Student: The target is Mobilization protein from Bacteroidota, possibly just one domain of it: MKDQKTNRNKWLHVRLTEEEYQAIQDRFKKTTCRKLSEYTRKVVLAKPITTTFRNASLDDFMAEMIRLRGELNSIGVNFNQSVHKLHMSDTAAQIQSWILKQEVEKKILFNKIDEIKLGIKKIAETWLQS

The starting minibinder is: MSERRRKLQAAADELEAETDRVTAKLSRYESKLKKAEDEEDDSELKEVAKEYLEEIEEAIKSLLKKMDKVSKQVR

Structure prediction before any mutation:
């Protein structure tokens, strides 16, 4: 045959159980290899294999971000209502009472900000580095 | 794929920086609020509290905007 320089004309035969064959197929499908023979050759020769990386962790991250977005919207509504209550407050005592009640909402807001930071770290470790 | 990954990285970096900026800014306003409280000036206390609430609202809007940007890069 006249290919350029590479001609694969030798065979390697192995017998596999059904379970072994399925495990190899499952691993192959997670790579950018176009054929099982390509994947198998790279594994045997210890060559680099590129994987396709779309997994449940990105879906989990998106679900978490949607949840946090909803919680931030609710916190924002609560603070908007608090602006109206503060406008109706006339004394330092009324404002101090308002401040004390807002301590809980403030902690909730800061906790959600920390959850966003944690989510960003997860996606950086799982998706951006791989 | 490389460009998409870089855009996601940039959006995530922006969101992280925004969370740090918001946290620091709100903490400084909290200190101003305590100072106004200690001075017992009703008008000043109310004004600082209004500024604090405005900053919270702007912070929430900014965080939501940055989160949307990250979400668009994941899709």
């Amino acid at each position: 045959m006249k290919d350029q320089k590479t001609n694969r004309n030798k065979w390697l035969h192995v017998r596999l159980t059904e379970e072994e064959y399925q495990a190899i197929q499952d691993r192959f499908k997670k790579t950018t290899c176009r054929k099982l023979s390509e994947y198998t050759r790279k594994v045997v020769l210890a060559k680099p294999i590129t994987t396709t990386f779309r997994n449940a962790s990105l879906d989990d991250f998106m679900a978490e971000m949607i949840r946090l977005r909803g919680e931030l919207n609710s916190i924002g509504v609560n603070f908007n209502q608090s602006v109206h209550k503060l406008h109706m407050s006339d004394t330092a005592a009324q404002i101090q009472s308002w401040i004390l009640k807002q301590e809980v909402e403030k902690k909730i807001l800061f906790n959600k900000i920390d959850e966003i930071k944690l989510g960003i770290k997860k996606i950086a470790e799982t998706w951006l580095q791989s | 794929m490389s460009e998409r990954r870089r855009k996601l990285q940039a959006a995530a970096d922006e969101l992280e920086a925004e969370t740090d900026r918001v946290t620091a800014k709100l903490s400084r306003y909290e200190s101003k609020l305590k100072k106004a409280e200690d001075e017992e000036d009703d008008s000043e206390l109310k004004e600082v509290a209004k500024e604090y609430l405005e900053e919270i609202e702007e912070a929430i809007k900014s965080l939501l905007k940055k989160m949307d940007k990250v979400s668009k890069q994941v899709r």

Tutor: All the structures and binding outcomes here are computed predictions, and none comes from an experiment.

Student: Is the target predicted to be bound less tightly after Arg5Gln?

Tutor: Yes, less tightly, so the start remains the running best. The mutation removes a positive charge from the binder's first helix. Neither version settles reliably on the target, so there are no contacts to explain the drop.

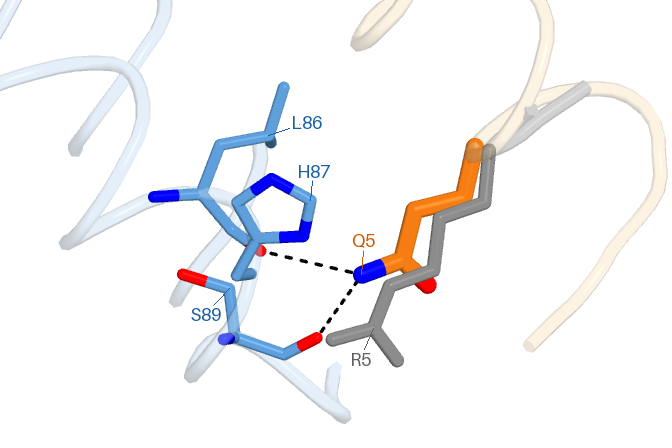
Arg5Gln near target Leu86, His87 and Ser89, with the old binder overlaid on the new pose, the old side chain gray, the new one orange and target residues blue. These views use one predicted model apiece and draw its polar contacts as dashes; the discussion ignores those that don't recur across predictions.

Student: Weaker or stronger in the predictions: the binder with Gln9Lys + Thr23Asp + Val74Leu?

Tutor: Stronger, and it becomes the running best. A definite pose now appears. On the first helix, Lys9 rests against target Leu128 and Asp23 forms a salt bridge with target Lys117. On the second, Leu74 meets the target's Phe61 and Met62. Charge pairing and hydrophobic packing could both help, but the mutations arrive together, so none can take the credit alone.

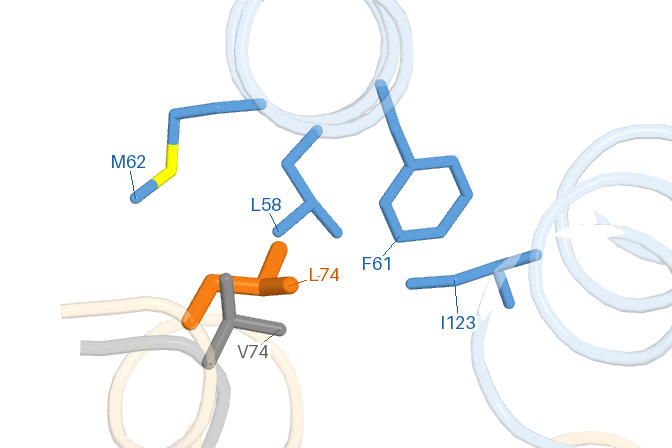
Val74Leu with target Leu58, Phe61, Met62 and Ile123.

Student: How does Leu15Glu change predicted binding?

Tutor: It erodes it. Leu15, on the first helix, lies against target Ile116 and Ile120, whereas the glutamate variant has no dependable pose. Burying a charge against those hydrocarbon side chains is probably too costly. Leucine stays.

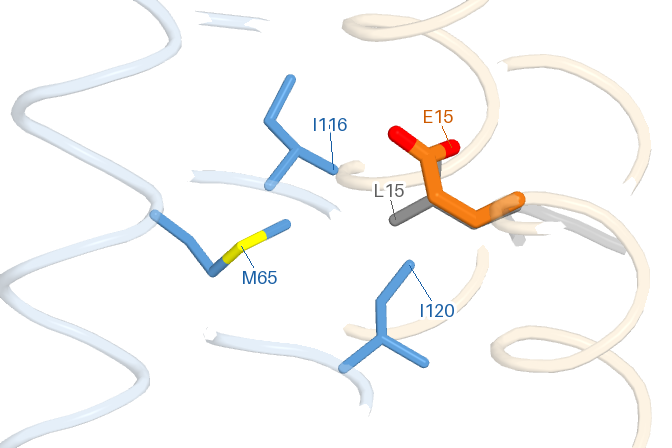
Leu15Glu overlaid on the earlier design's pose, with target Met65, Ile116 and Ile120.

Student: Does Lys9His + Ala12Gly + Glu30Leu do anything to modelled binding?

Tutor: Yes, it weakens it greatly and leaves the pose uncertain, so all three are dropped. In the running best's first helix, Lys9 touches target Leu128, Ala12 grazes target Ile120 and Leu128, and Glu30 packs against target Phe110 and Lys106, pairing with the lysine's charge. Leucine cannot make that salt bridge, and glycine tends to loosen helices, but their effects cannot be separated here.

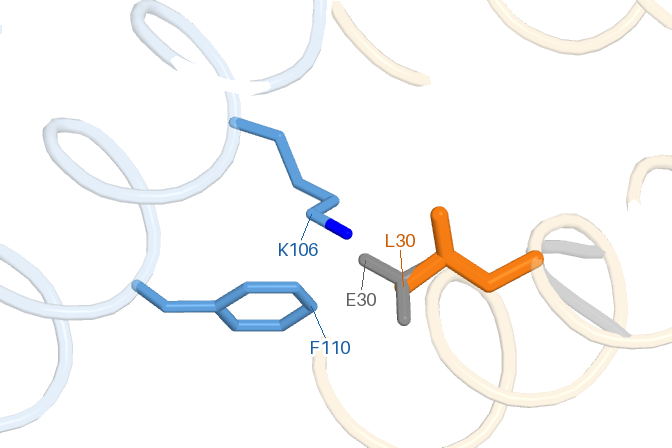
Glu30Leu superposed on the earlier design's pose, with target Lys106 and Phe110.

Student: Is the Lys50Phe variant predicted to be a stronger binder than the running best?

Tutor: Yes, far stronger, and it takes over. Lys50, on the second helix, only brushes target Leu86, while phenylalanine packs against both Leu86 and His87. An aromatic ring likely covers this patch better than a flexible, charged chain. Binder Lys46 also gains a hydrogen bond to the backbone of target Leu86, and binder Ile60 reaches target Leu109. The gain comes despite binder Leu8 leaving target Ile123 and binder Asp23 nearing the like charge of target Asp114.

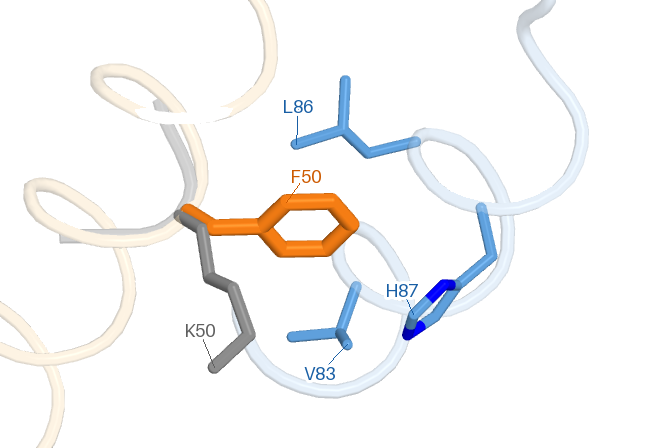
Lys50Phe with target Val83, Leu86 and His87.

Student: Should we expect the target to be held less tightly after Ser27Asp?

Tutor: Yes, less tightly, so serine is kept. Both residues just skim target Phe110 from the first helix, though binder Ile60 loses its contact with target Leu72. A carboxylate may sit poorly beside the ring, but the local contacts don't settle the cause.

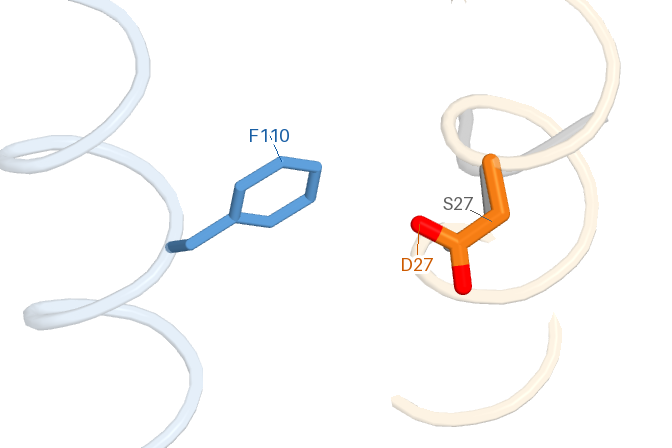
Ser27Asp with target Phe110.

Student: Is the binder with Glu37Asp computed to be weaker or stronger?

Tutor: Much weaker, and it is set aside. Glu37, late in the first helix, leans on target Gln96, and with aspartate the pose becomes unreliable. The charge is unchanged, which points to the shorter reach or to aspartate's poorer fit in helices.

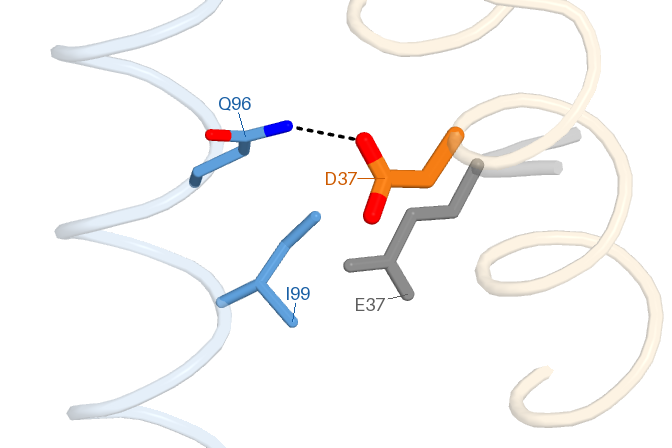
Glu37Asp with target Gln96 and Ile99.

Student: Briefly, what does Leu8Tyr do to predicted binding?

Tutor: It erodes it severely. Leu8, early in the first helix, nestles against target Leu128, and the tyrosine variant has no clear placement. A large ring with a polar tip may not fit where the compact leucine does, so Leu8 remains.

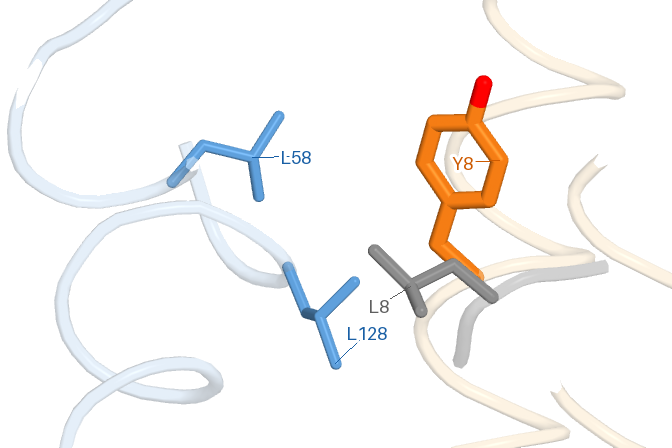
Leu8Tyr laid over the earlier design's pose, with target Leu58 and Leu128.

Student: Does Lys9Met affect computed binding at all?

Tutor: Yes, it weakens it sharply, and lysine stays. Lys9 lies along target Leu128, so a hydrophobic replacement looks reasonable, yet methionine leaves no trustworthy pose. The designs with glutamine or histidine here also lack one, though they differ elsewhere too. The positive charge may matter, but the contacts don't show how.

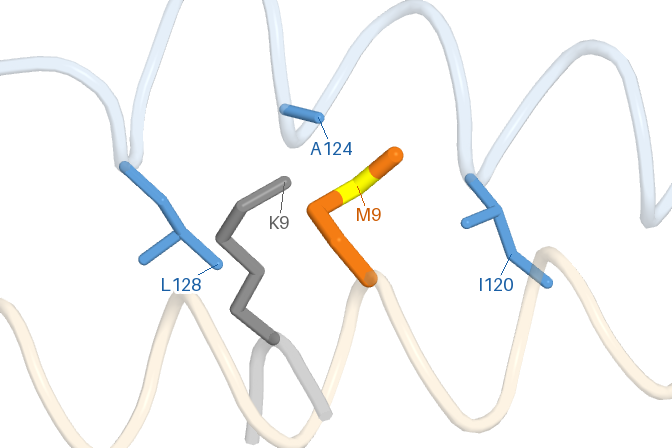
Lys9Met with target Ile120, Ala124 and Leu128.

Student: Is the Ala49Ile variant expected to bind more strongly than the running best?

Tutor: No, far more weakly, so it is discarded. Ala49, on the second helix, tucks against target Leu86 and Trp98, and with isoleucine the docking is uncertain. The space probably suits a methyl group, and a branched side chain would push the helices apart.

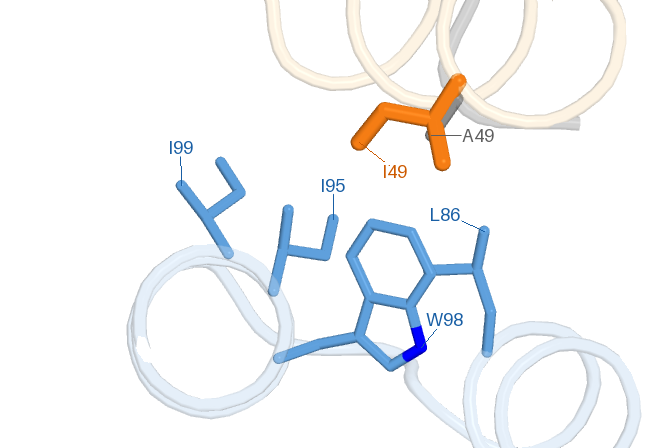
Ala49Ile with target Leu86, Ile95, Trp98 and Ile99.

Student: Do the predictions have the target bound less tightly after Glu37Ser?

Tutor: Yes, less tightly, and Glu37 is retained. Serine replaces glutamate's packing on target Gln96 with side-chain and backbone hydrogen bonds to it, while binder Tyr52 picks up target Lys106. Both shorter residues tried here lose ground, suggesting that length matters. Serine's hydrogen bonds may be why it loses less than aspartate.

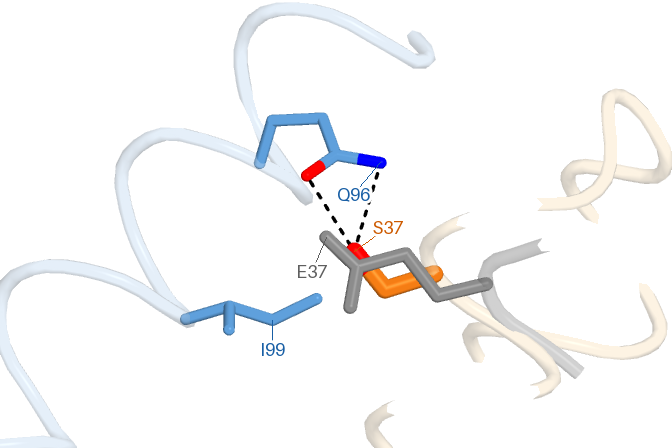
Glu37Ser with target Gln96 and Ile99.

Student: Weaker or stronger, as modelled: the binder with Lys46Ile?

Tutor: Far weaker, with no settled pose, so lysine is kept. From the second helix, Lys46 packs against the target's Leu86, His87 and Ile95, hydrogen-bonds to the backbone of Leu86 and Ser89, and forms a salt bridge with Asp90. Isoleucine offers hydrocarbon but no charged tip, which likely explains the loss.

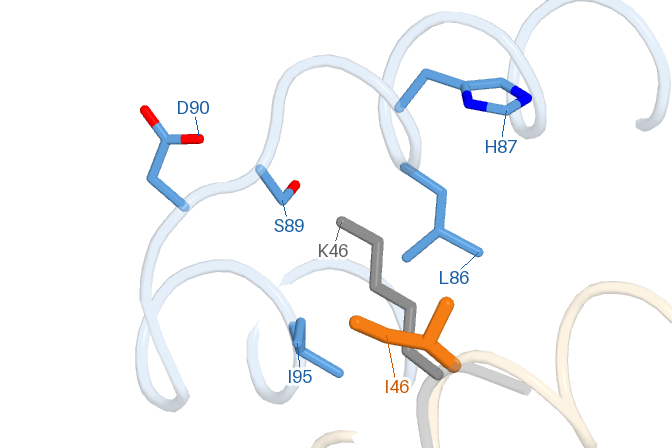
Lys46Ile with target Leu86, His87, Ser89, Asp90 and Ile95.

Student: How does Leu8Met change the expected binding?

Tutor: It erodes it badly, and leucine again stays. Leu8's packing on target Leu128 gives way to an uncertain pose, although methionine is hydrophobic and similar in size. Taken with tyrosine, this suggests that leucine's branched shape matters, though the contacts cannot confirm it.

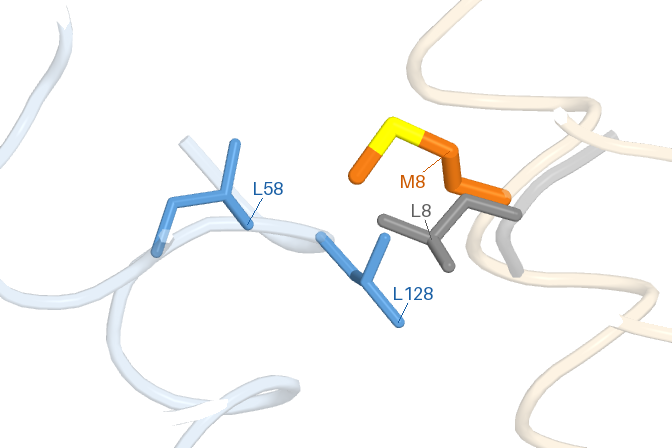
Leu8Met placed on the earlier design's pose, with target Leu58 and Leu128.

Student: Does Leu26Arg make any difference to predicted binding?

Tutor: Yes, it strengthens it, giving a new running best. Both residues pack on target Phe110 from the first helix. Arginine can lay its long chain against a ring while its charge stays in water or engages the ring's face, which may suit this spot. Binder Val22 gains target Phe110 and Ile113, and binder Tyr29 gains target Lys106. Meanwhile the binder loses Thr19's packing on target Ile116, Glu30's packing on target Lys106, and Lys46's hydrogen bond to target Leu86. The benefit may therefore come from a broader resettling.

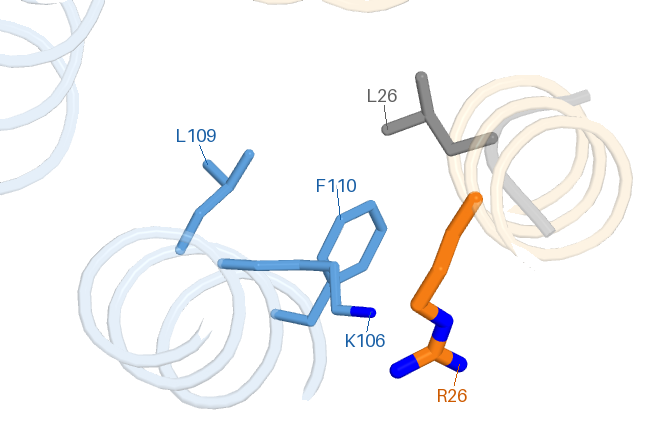
Leu26Arg with target Lys106, Leu109 and Phe110.

Student: Is the Arg5Lys + Leu33Ile + Asp68Glu variant computed to bind more strongly than the running best?

Tutor: No, far more weakly, and none of these is carried forward. On the first helix, Arg5 packs on target Trp127, whereas lysine only grazes it, Gln129 and Ser130. Leu33's packing on target Ile99 fades to a light touch with isoleucine. On the second helix, Glu68 still meets target Arg69 but lacks Asp68's salt bridge. Binder Tyr29 also leaves target Lys106. Each swap looks conservative yet loosens a contact, so the blame cannot be pinned on one.

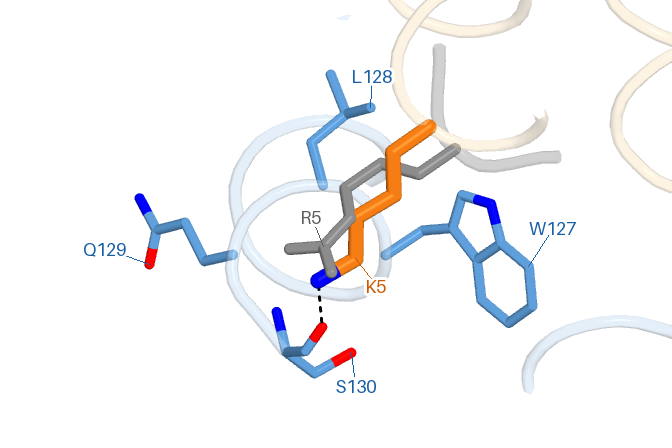
Arg5Lys with target Trp127, Leu128, Gln129 and Ser130.

Student: Is the target expected to be bound less tightly after Lys46Tyr?

Tutor: Yes, much less tightly, and Lys46 stays. In the running best it packs on target Leu86 and Ile95, hydrogen-bonds to the backbone of target Ser89 and pairs with target Asp90. Tyrosine, like isoleucine, leaves the pose in doubt. Its hydroxyl can donate a hydrogen bond, so the likely missing ingredient in both is a positive charge on a flexible chain.

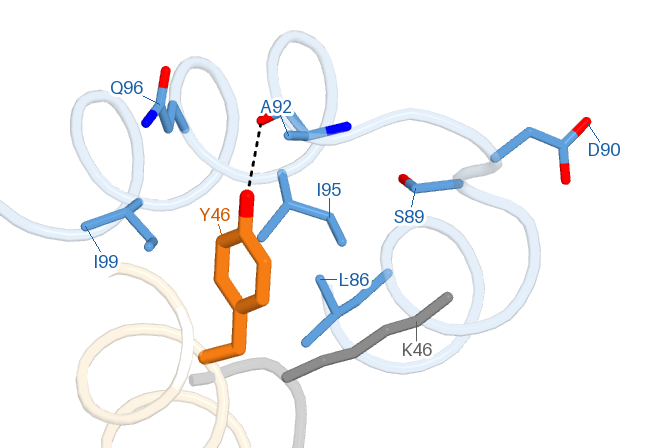
Lys46Tyr with target Leu86, Ser89, Asp90, Ala92, Ile95, Gln96 and Ile99.

Student: With Leu64Met, is the binder predicted to be weaker or stronger?

Tutor: Neither, so the running best stands. Methionine, on the second helix, covers the same target residues as leucine: Arg69, Leu72 and Asn73. Binder Arg5 adds a hydrogen bond to the backbone of target Trp127, without evident benefit. This partly polar patch seems to accept either hydrophobic shape.

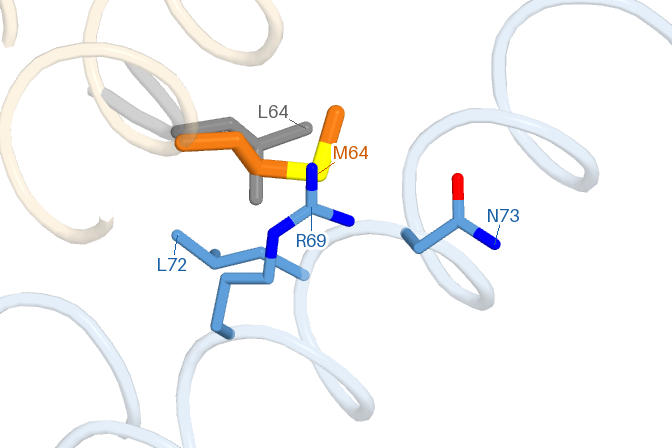
Leu64Met with target Arg69, Leu72 and Asn73.

Student: In short, how does Arg5Gln change modelled binding in the present running best?

Tutor: It leaves it about as is, and arginine is kept. Glutamine preserves the packing on target Trp127 and adds a hydrogen bond to its backbone, so a charge seems unnecessary here. The same mutation hurts the starting design, a reminder that an effect depends on the surrounding sequence.

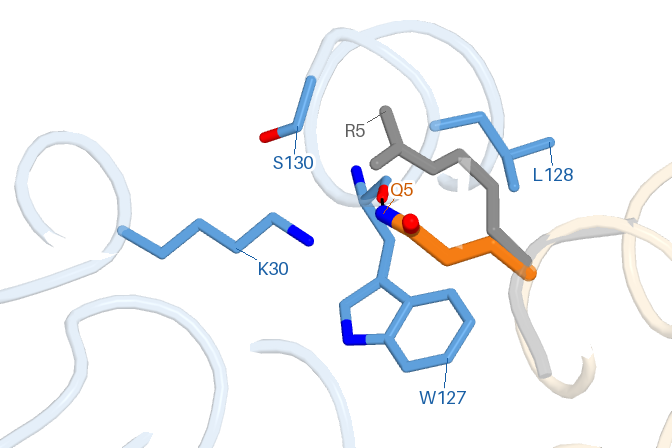
Arg5Gln with target Lys30, Trp127, Leu128 and Ser130.

Student: Which design is best overall?

Tutor: The one carrying Gln9Lys + Thr23Asp + Leu26Arg + Lys50Phe + Val74Leu. It has a confident modelled interface and is predicted to bind far better than the start: MSERRRKLKAAADELEAETDRVDAKRSRYESKLKKAEDEEDDSELKEVAFEYLEEIEEAIKSLLKKMDKVSKQLR

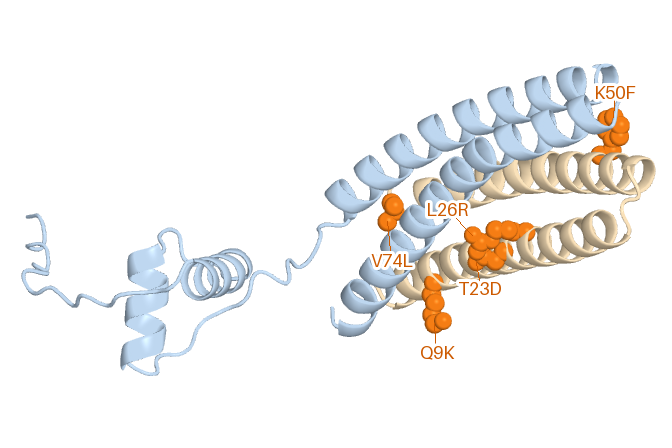
The whole final complex, with the target pale blue, the binder pale orange and side chains that differ from the start as orange spheres.

Student: What does this target want from a binder?

Tutor: The predictions favor two helices laying fitted hydrophobic side chains along the target's helices. On the first, binder Leu8 meets target Trp127, Leu15 meets Ile116 and Ile120, and Leu33 meets Ile99. On the second, they favor a small Ala49 against target Leu86 and Trp98, an aromatic Phe50 against Leu86 and His87, and leucine or methionine at 64. Binder Leu53, Ile56, Ile60, Met67 and Leu74 extend that surface, though none is varied alone.

Among charged residues, the clearest preference is binder Lys46 reaching target Asp90. The favored design also pairs its Asp20 and Asp23 with target Lys117, its Glu30 with target Lys106 and its Asp68 with target Arg69. It lays Arg26 on target Phe110 and keeps Lys9 and Glu37.

In the binder, the predictions argue against acids at 15 and 27, extra bulk at 49, shorter residues at 37, and uncharged replacements at 9 or 46. They also warn against trusting a swap because it looks mild, since even methionine for Leu8 is computed to cost a great deal.